# Editing an antibody against a bacterial HIT family protein

The starting design is an antibody Fv whose heavy chain (HC) and light chain (LC) sit across a strand, helices and loops of a bacterial HIT family protein.

Target: MENCVFCKIINNEIPSEKLYEDEDFIVIKDINPVAPIHLLVIYKKHVPVIHELSEDDQRRFWKIFNIIKKLSEELNFKEYRIVQNNGKQAGQEIPHIHFHVIAGRKFGKIG

Starting design: VH: EVQLVQSGAEVKKPGASVKVSCKASGYTFTYRSISWVRQAPGQRLEWMGYIDLEDGITKYNEKFTGRVTITRDTSASTAYMELSSLRSEDTAVYYCARSKTLRGYYYGSEFAYWGQGTLVTVSS VL: DIQMTQSPSSLSASVGDRVTITCRASQDIRNRLNWYQQKPGKAPKLLLYYASKLQSGVPSRFSGSGSGTDYTLTISSLQPEDFATYFCQQSYSAPSTFGGGTKVEIK

Numbering runs sequentially along each chain, and residues without an HC or LC label are the target's. All structures and outcomes here are computed, and none has been checked by experiment.

CDR-H3 lies along the L19–E21 strand. Beside it, HC R32 and HC E54 form salt bridges with helix residues E74 and K70, while the LC meets the loop around N12 and E17.

## Step 1: HC T28->K + HC L102->Y + HC R103->N

This variant is predicted to bind far worse, so the start remains the current lead. HC L102 packs against Y20, L71 and E74, while HC T28 and HC R103 only graze the target. Tyrosine may be too bulky here, but with no reliable pose for the variant, the cause is uncertain.

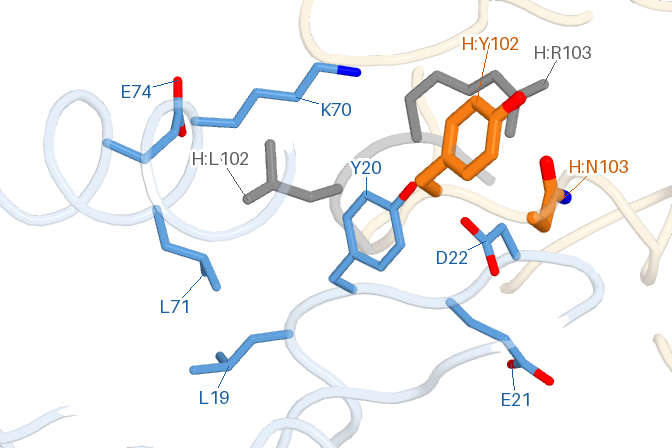
HC L102->Y + HC R103->N overlaid on the earlier pose near Y20 and L71, with old side chains gray, new ones orange and target residues blue. Each close-up shows one of several predicted models, with close polar atoms joined by dashes; the discussion ignores those that don't recur across predictions.

## Step 2: HC L102->I + LC Y50->S

These edits are expected to raise affinity, and both carry forward. HC I102 keeps the backbone hydrogen bond to L19 and the packing on Y20 and E74, trading L71 for K70. LC S50 gives up tyrosine's packing on S16 and E17. Isoleucine may fit the strand better, though neither edit is tested alone.

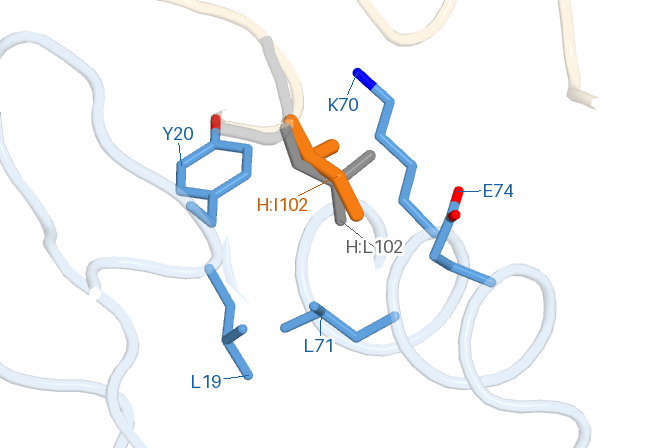
HC L102->I near L19, Y20, K70 and E74.

## Step 3: HC I102->K + LC N31->R + LC S52->I

The combination sharply compromises predicted affinity and is dropped. No dependable pose emerges. Lysine puts charge where HC I102 packs on Y20 and K70, which may be costly. However, the edits also replace LC N31, which hydrogen-bonds to N12's backbone, and LC S52, which brushes P15.

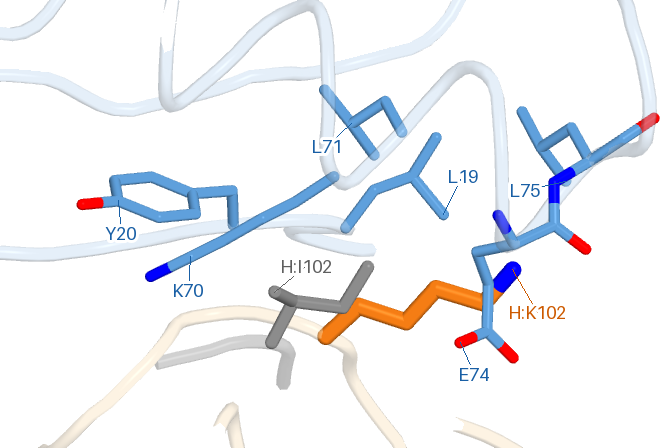
HC I102->K overlaid on the earlier pose near Y20, K70 and L71.

## Step 4: HC Y31->F + HC T101->I + LC K53->L

This variant is predicted to bind better and becomes the current lead. HC F31 loses tyrosine's hydrogen bond to E73, while HC T28 gains one. HC I101 gives up a hydrogen bond to K18's backbone and packs along K18, L19 and Y20. LC L53 keeps lysine's contacts with P15 and S16. Nonpolar packing plausibly outweighs the losses, which include HC K100's salt bridge to E17.

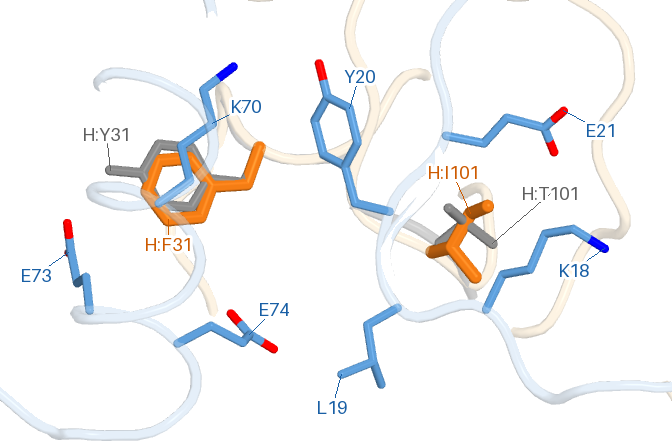
HC T101->I + HC Y31->F near K18, Y20, K70 and E73.

## Step 5: HC E54->S + LC S52->E

These edits are expected to lower affinity greatly, and neither is kept. Short, neutral HC S54 cannot replace glutamate's salt bridge to K70 and loses steady contact. LC E52 packs on P15, which serine only brushes. The missing charge pair is the likelier cause.

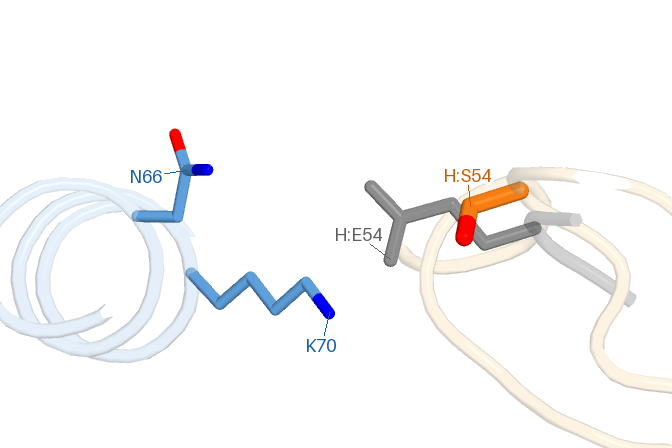
HC E54->S near N66 and K70.

## Step 6: HC G104->R + HC Y107->M + LC Y49->F

The combination boosts predicted affinity and carries forward. Where glycine hydrogen-bonds to Y20, HC R104 packs on it and pairs backbones with E21, despite sitting near positively charged K70. Flexible HC M107 reaches D22 and E23, where tyrosine has no steady contact. LC F49 settles against E17, and HC K100 regains its salt bridge there. Broader coverage may explain the gain.

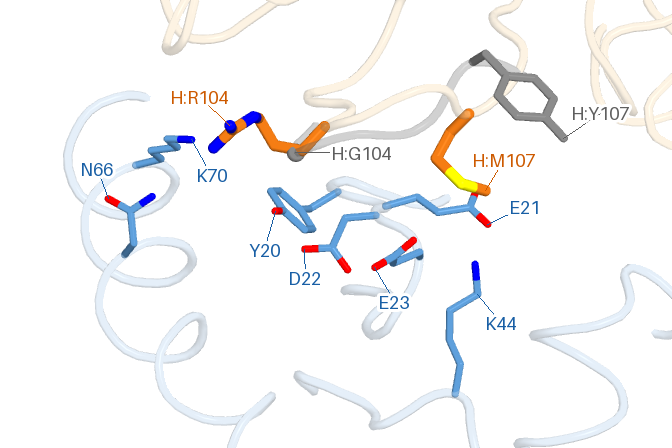
HC G104->R + HC Y107->M near Y20, E21, D22 and E23.

## Step 7: HC F31->H + LC F49->E + LC L53->A

This variant is predicted to bind about equally, so the current lead stands. HC H31 adds hydrogen bonds to E73 and E74. LC E49 loses contact with like-charged E17, LC A53 loses P15 and S16, and HC K100's salt bridge disappears. Gains and losses may cancel.

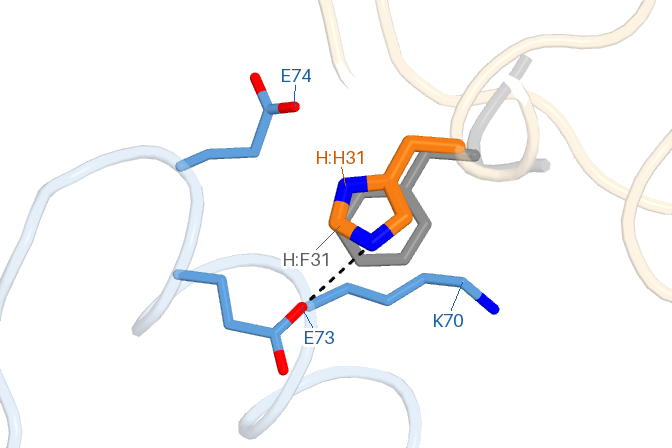
HC F31->H near K70, E73 and E74.

## Step 8: HC Y105->L + LC N31->S

These edits are expected to leave affinity intact and are not adopted. HC L105 packs on E21, D22 and E23, whereas tyrosine only skims E23. LC S31 loses the hydrogen bond to N12, and neighbouring CDR-H3 residues shed some packing, possibly offsetting the new contacts.

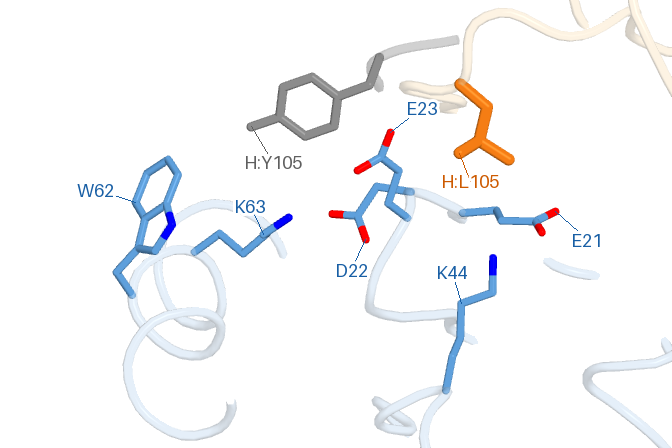
HC Y105->L near E21, D22 and E23.

## Step 9: HC R104->G

This reversal compromises predicted affinity, so arginine stays. Glycine loses the packing on Y20 and the backbone bond to E21, and HC M107 slips off D22 and E23. As a lone edit, it shows that arginine contributes despite nearby K70, perhaps partly by steadying the loop.

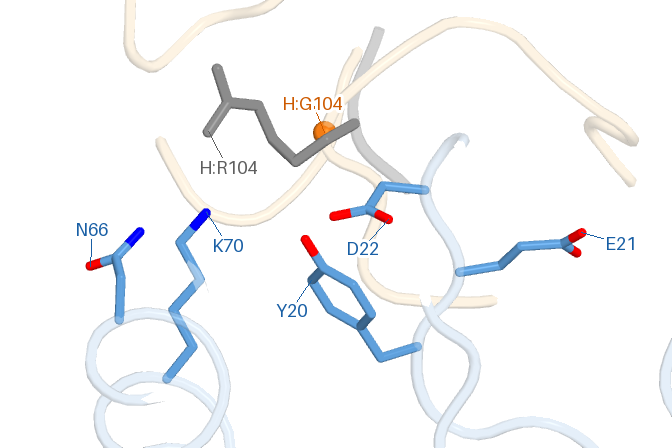
HC R104->G near Y20, E21 and K70.

## Step 10: LC S50->D

This variant is predicted to bind better and becomes the current lead. Serine merely brushes N12, whereas aspartate forms a salt bridge with K18. Since nothing else is edited, this charge pairing is the natural explanation, even though LC L53 loses its packing on S16.

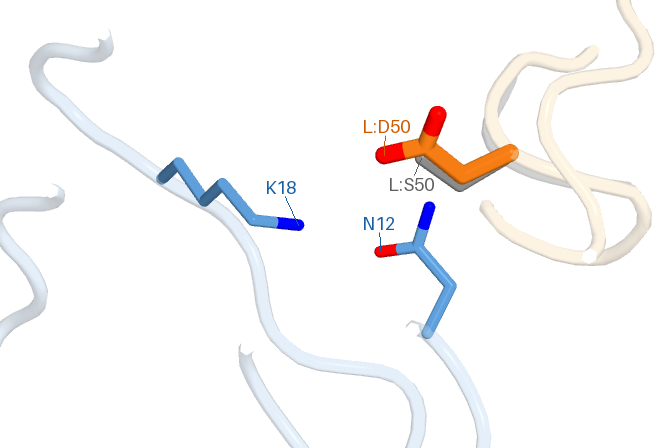
LC S50->D near N12 and K18.

## Step 11: HC R104->G + LC F49->Y + LC S91->D

These edits are expected to lower affinity greatly and are discarded. HC G104 keeps the backbone bond to E21 but loses arginine's packing on D22. LC Y49 loosens from E17, and HC K100's salt bridge breaks. LC position 91 makes no steady contact as either residue, so contacts cannot explain its role.

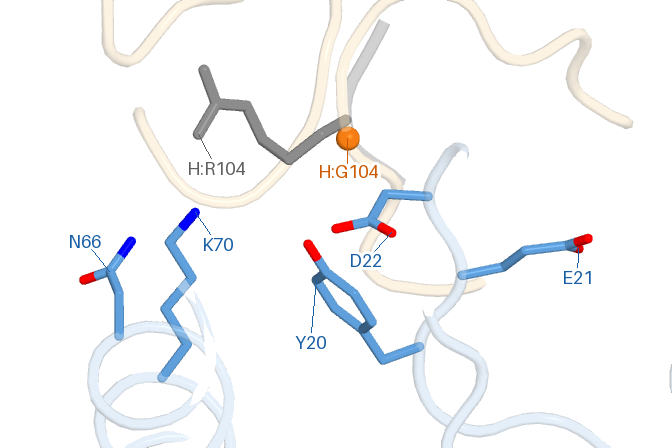
HC R104->G near E21, D22 and K70.

## Step 12: HC R32->Y + HC R104->G + LC F49->Y

The combination severely compromises predicted affinity and is set aside. Neutral tyrosine cannot keep HC R32's salt bridge to E74. No trustworthy pose remains, whereas step 11 retains one with the same two companion edits, casting suspicion on HC R32->Y.

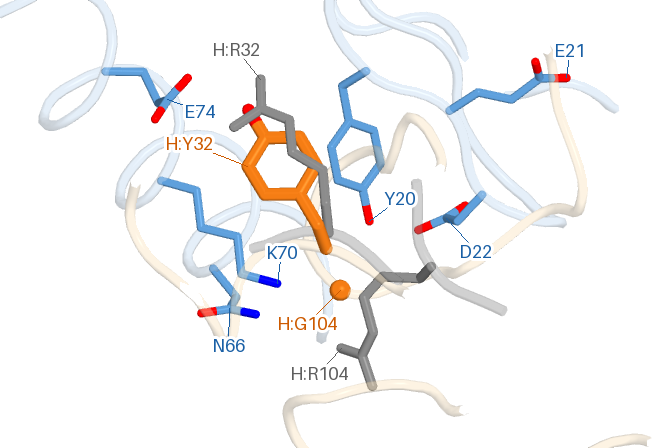
HC R104->G + HC R32->Y overlaid on the earlier pose near E21, D22 and E74.

## Step 13: HC R32->Y + LC F49->Y + LC S91->D

This variant is predicted to bind far worse, leaving the current lead unchanged. It again lacks a reliable pose, even with HC R104 present. That strengthens the inference that the salt bridge to E74 matters, although HC R32->Y is never tested alone.

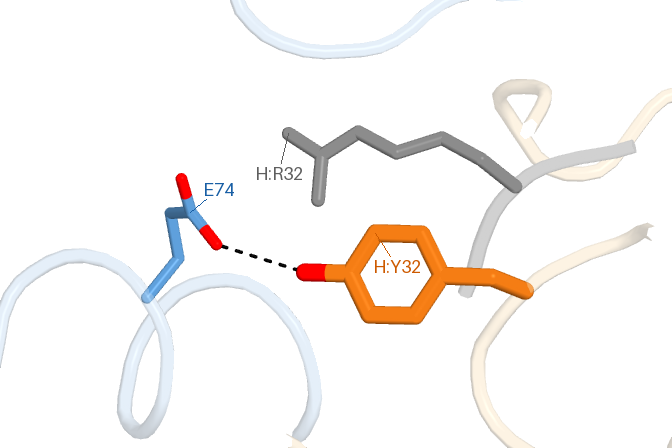
HC R32->Y beside E74.

## Step 14: HC F31->G + HC I102->T + HC R103->F

These edits are expected to lower affinity greatly, and none is kept. They remove HC F31's ring from the helix, make HC position 102 smaller and more polar beside Y20, and eliminate the salt bridge HC R103 makes with E21 in the current lead. Without a convincing pose, these losses cannot be separated.

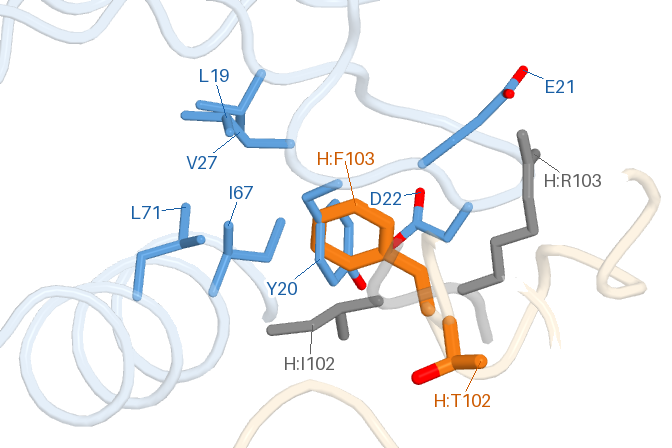
HC I102->T + HC R103->F overlaid on the earlier pose near Y20, E21 and L71.

## The best design overall

The step 10 design has a confidently modelled interface and is predicted to bind far better than the start. It carries HC Y31->F + HC T101->I + HC L102->I + HC G104->R + HC Y107->M, together with LC Y49->F + LC Y50->D + LC K53->L.

Final design: VH: EVQLVQSGAEVKKPGASVKVSCKASGYTFTFRSISWVRQAPGQRLEWMGYIDLEDGITKYNEKFTGRVTITRDTSASTAYMELSSLRSEDTAVYYCARSKIIRRYYMGSEFAYWGQGTLVTVSS VL: DIQMTQSPSSLSASVGDRVTITCRASQDIRNRLNWYQQKPGKAPKLLLFDASLLQSGVPSRFSGSGSGTDYTLTISSLQPEDFATYFCQQSYSAPSTFGGGTKVEIK

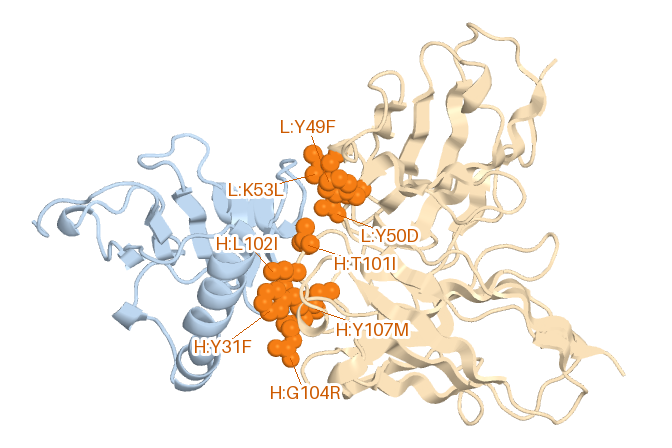
The whole final complex, with the target pale blue, the binder pale orange and side chains differing from the start as orange spheres.

## What this target wants from a binder

The predictions favor nonpolar packing around Y20, supplied by HC I101 and HC I102, with CDR-H3 hydrogen-bonded to the strand's backbone. HC F31 covers the helix, HC M107 covers D22 and E23, and LC F49 and LC L53 cover E17 and P15.

Around this packing, they favor complementary charges: HC R32 for E74, HC R103 for E21, HC E54 for K70 and LC D50 for K18. Single edits support LC D50 and HC R104, while the other preferences rest on contacts and combined edits. HC K100's pairing with E17 appears less essential.

The predictions argue against glycine at HC 104 and, less directly, against removing the charges at HC 32 or HC 54, or placing aromatic, charged or polar side chains at HC 102.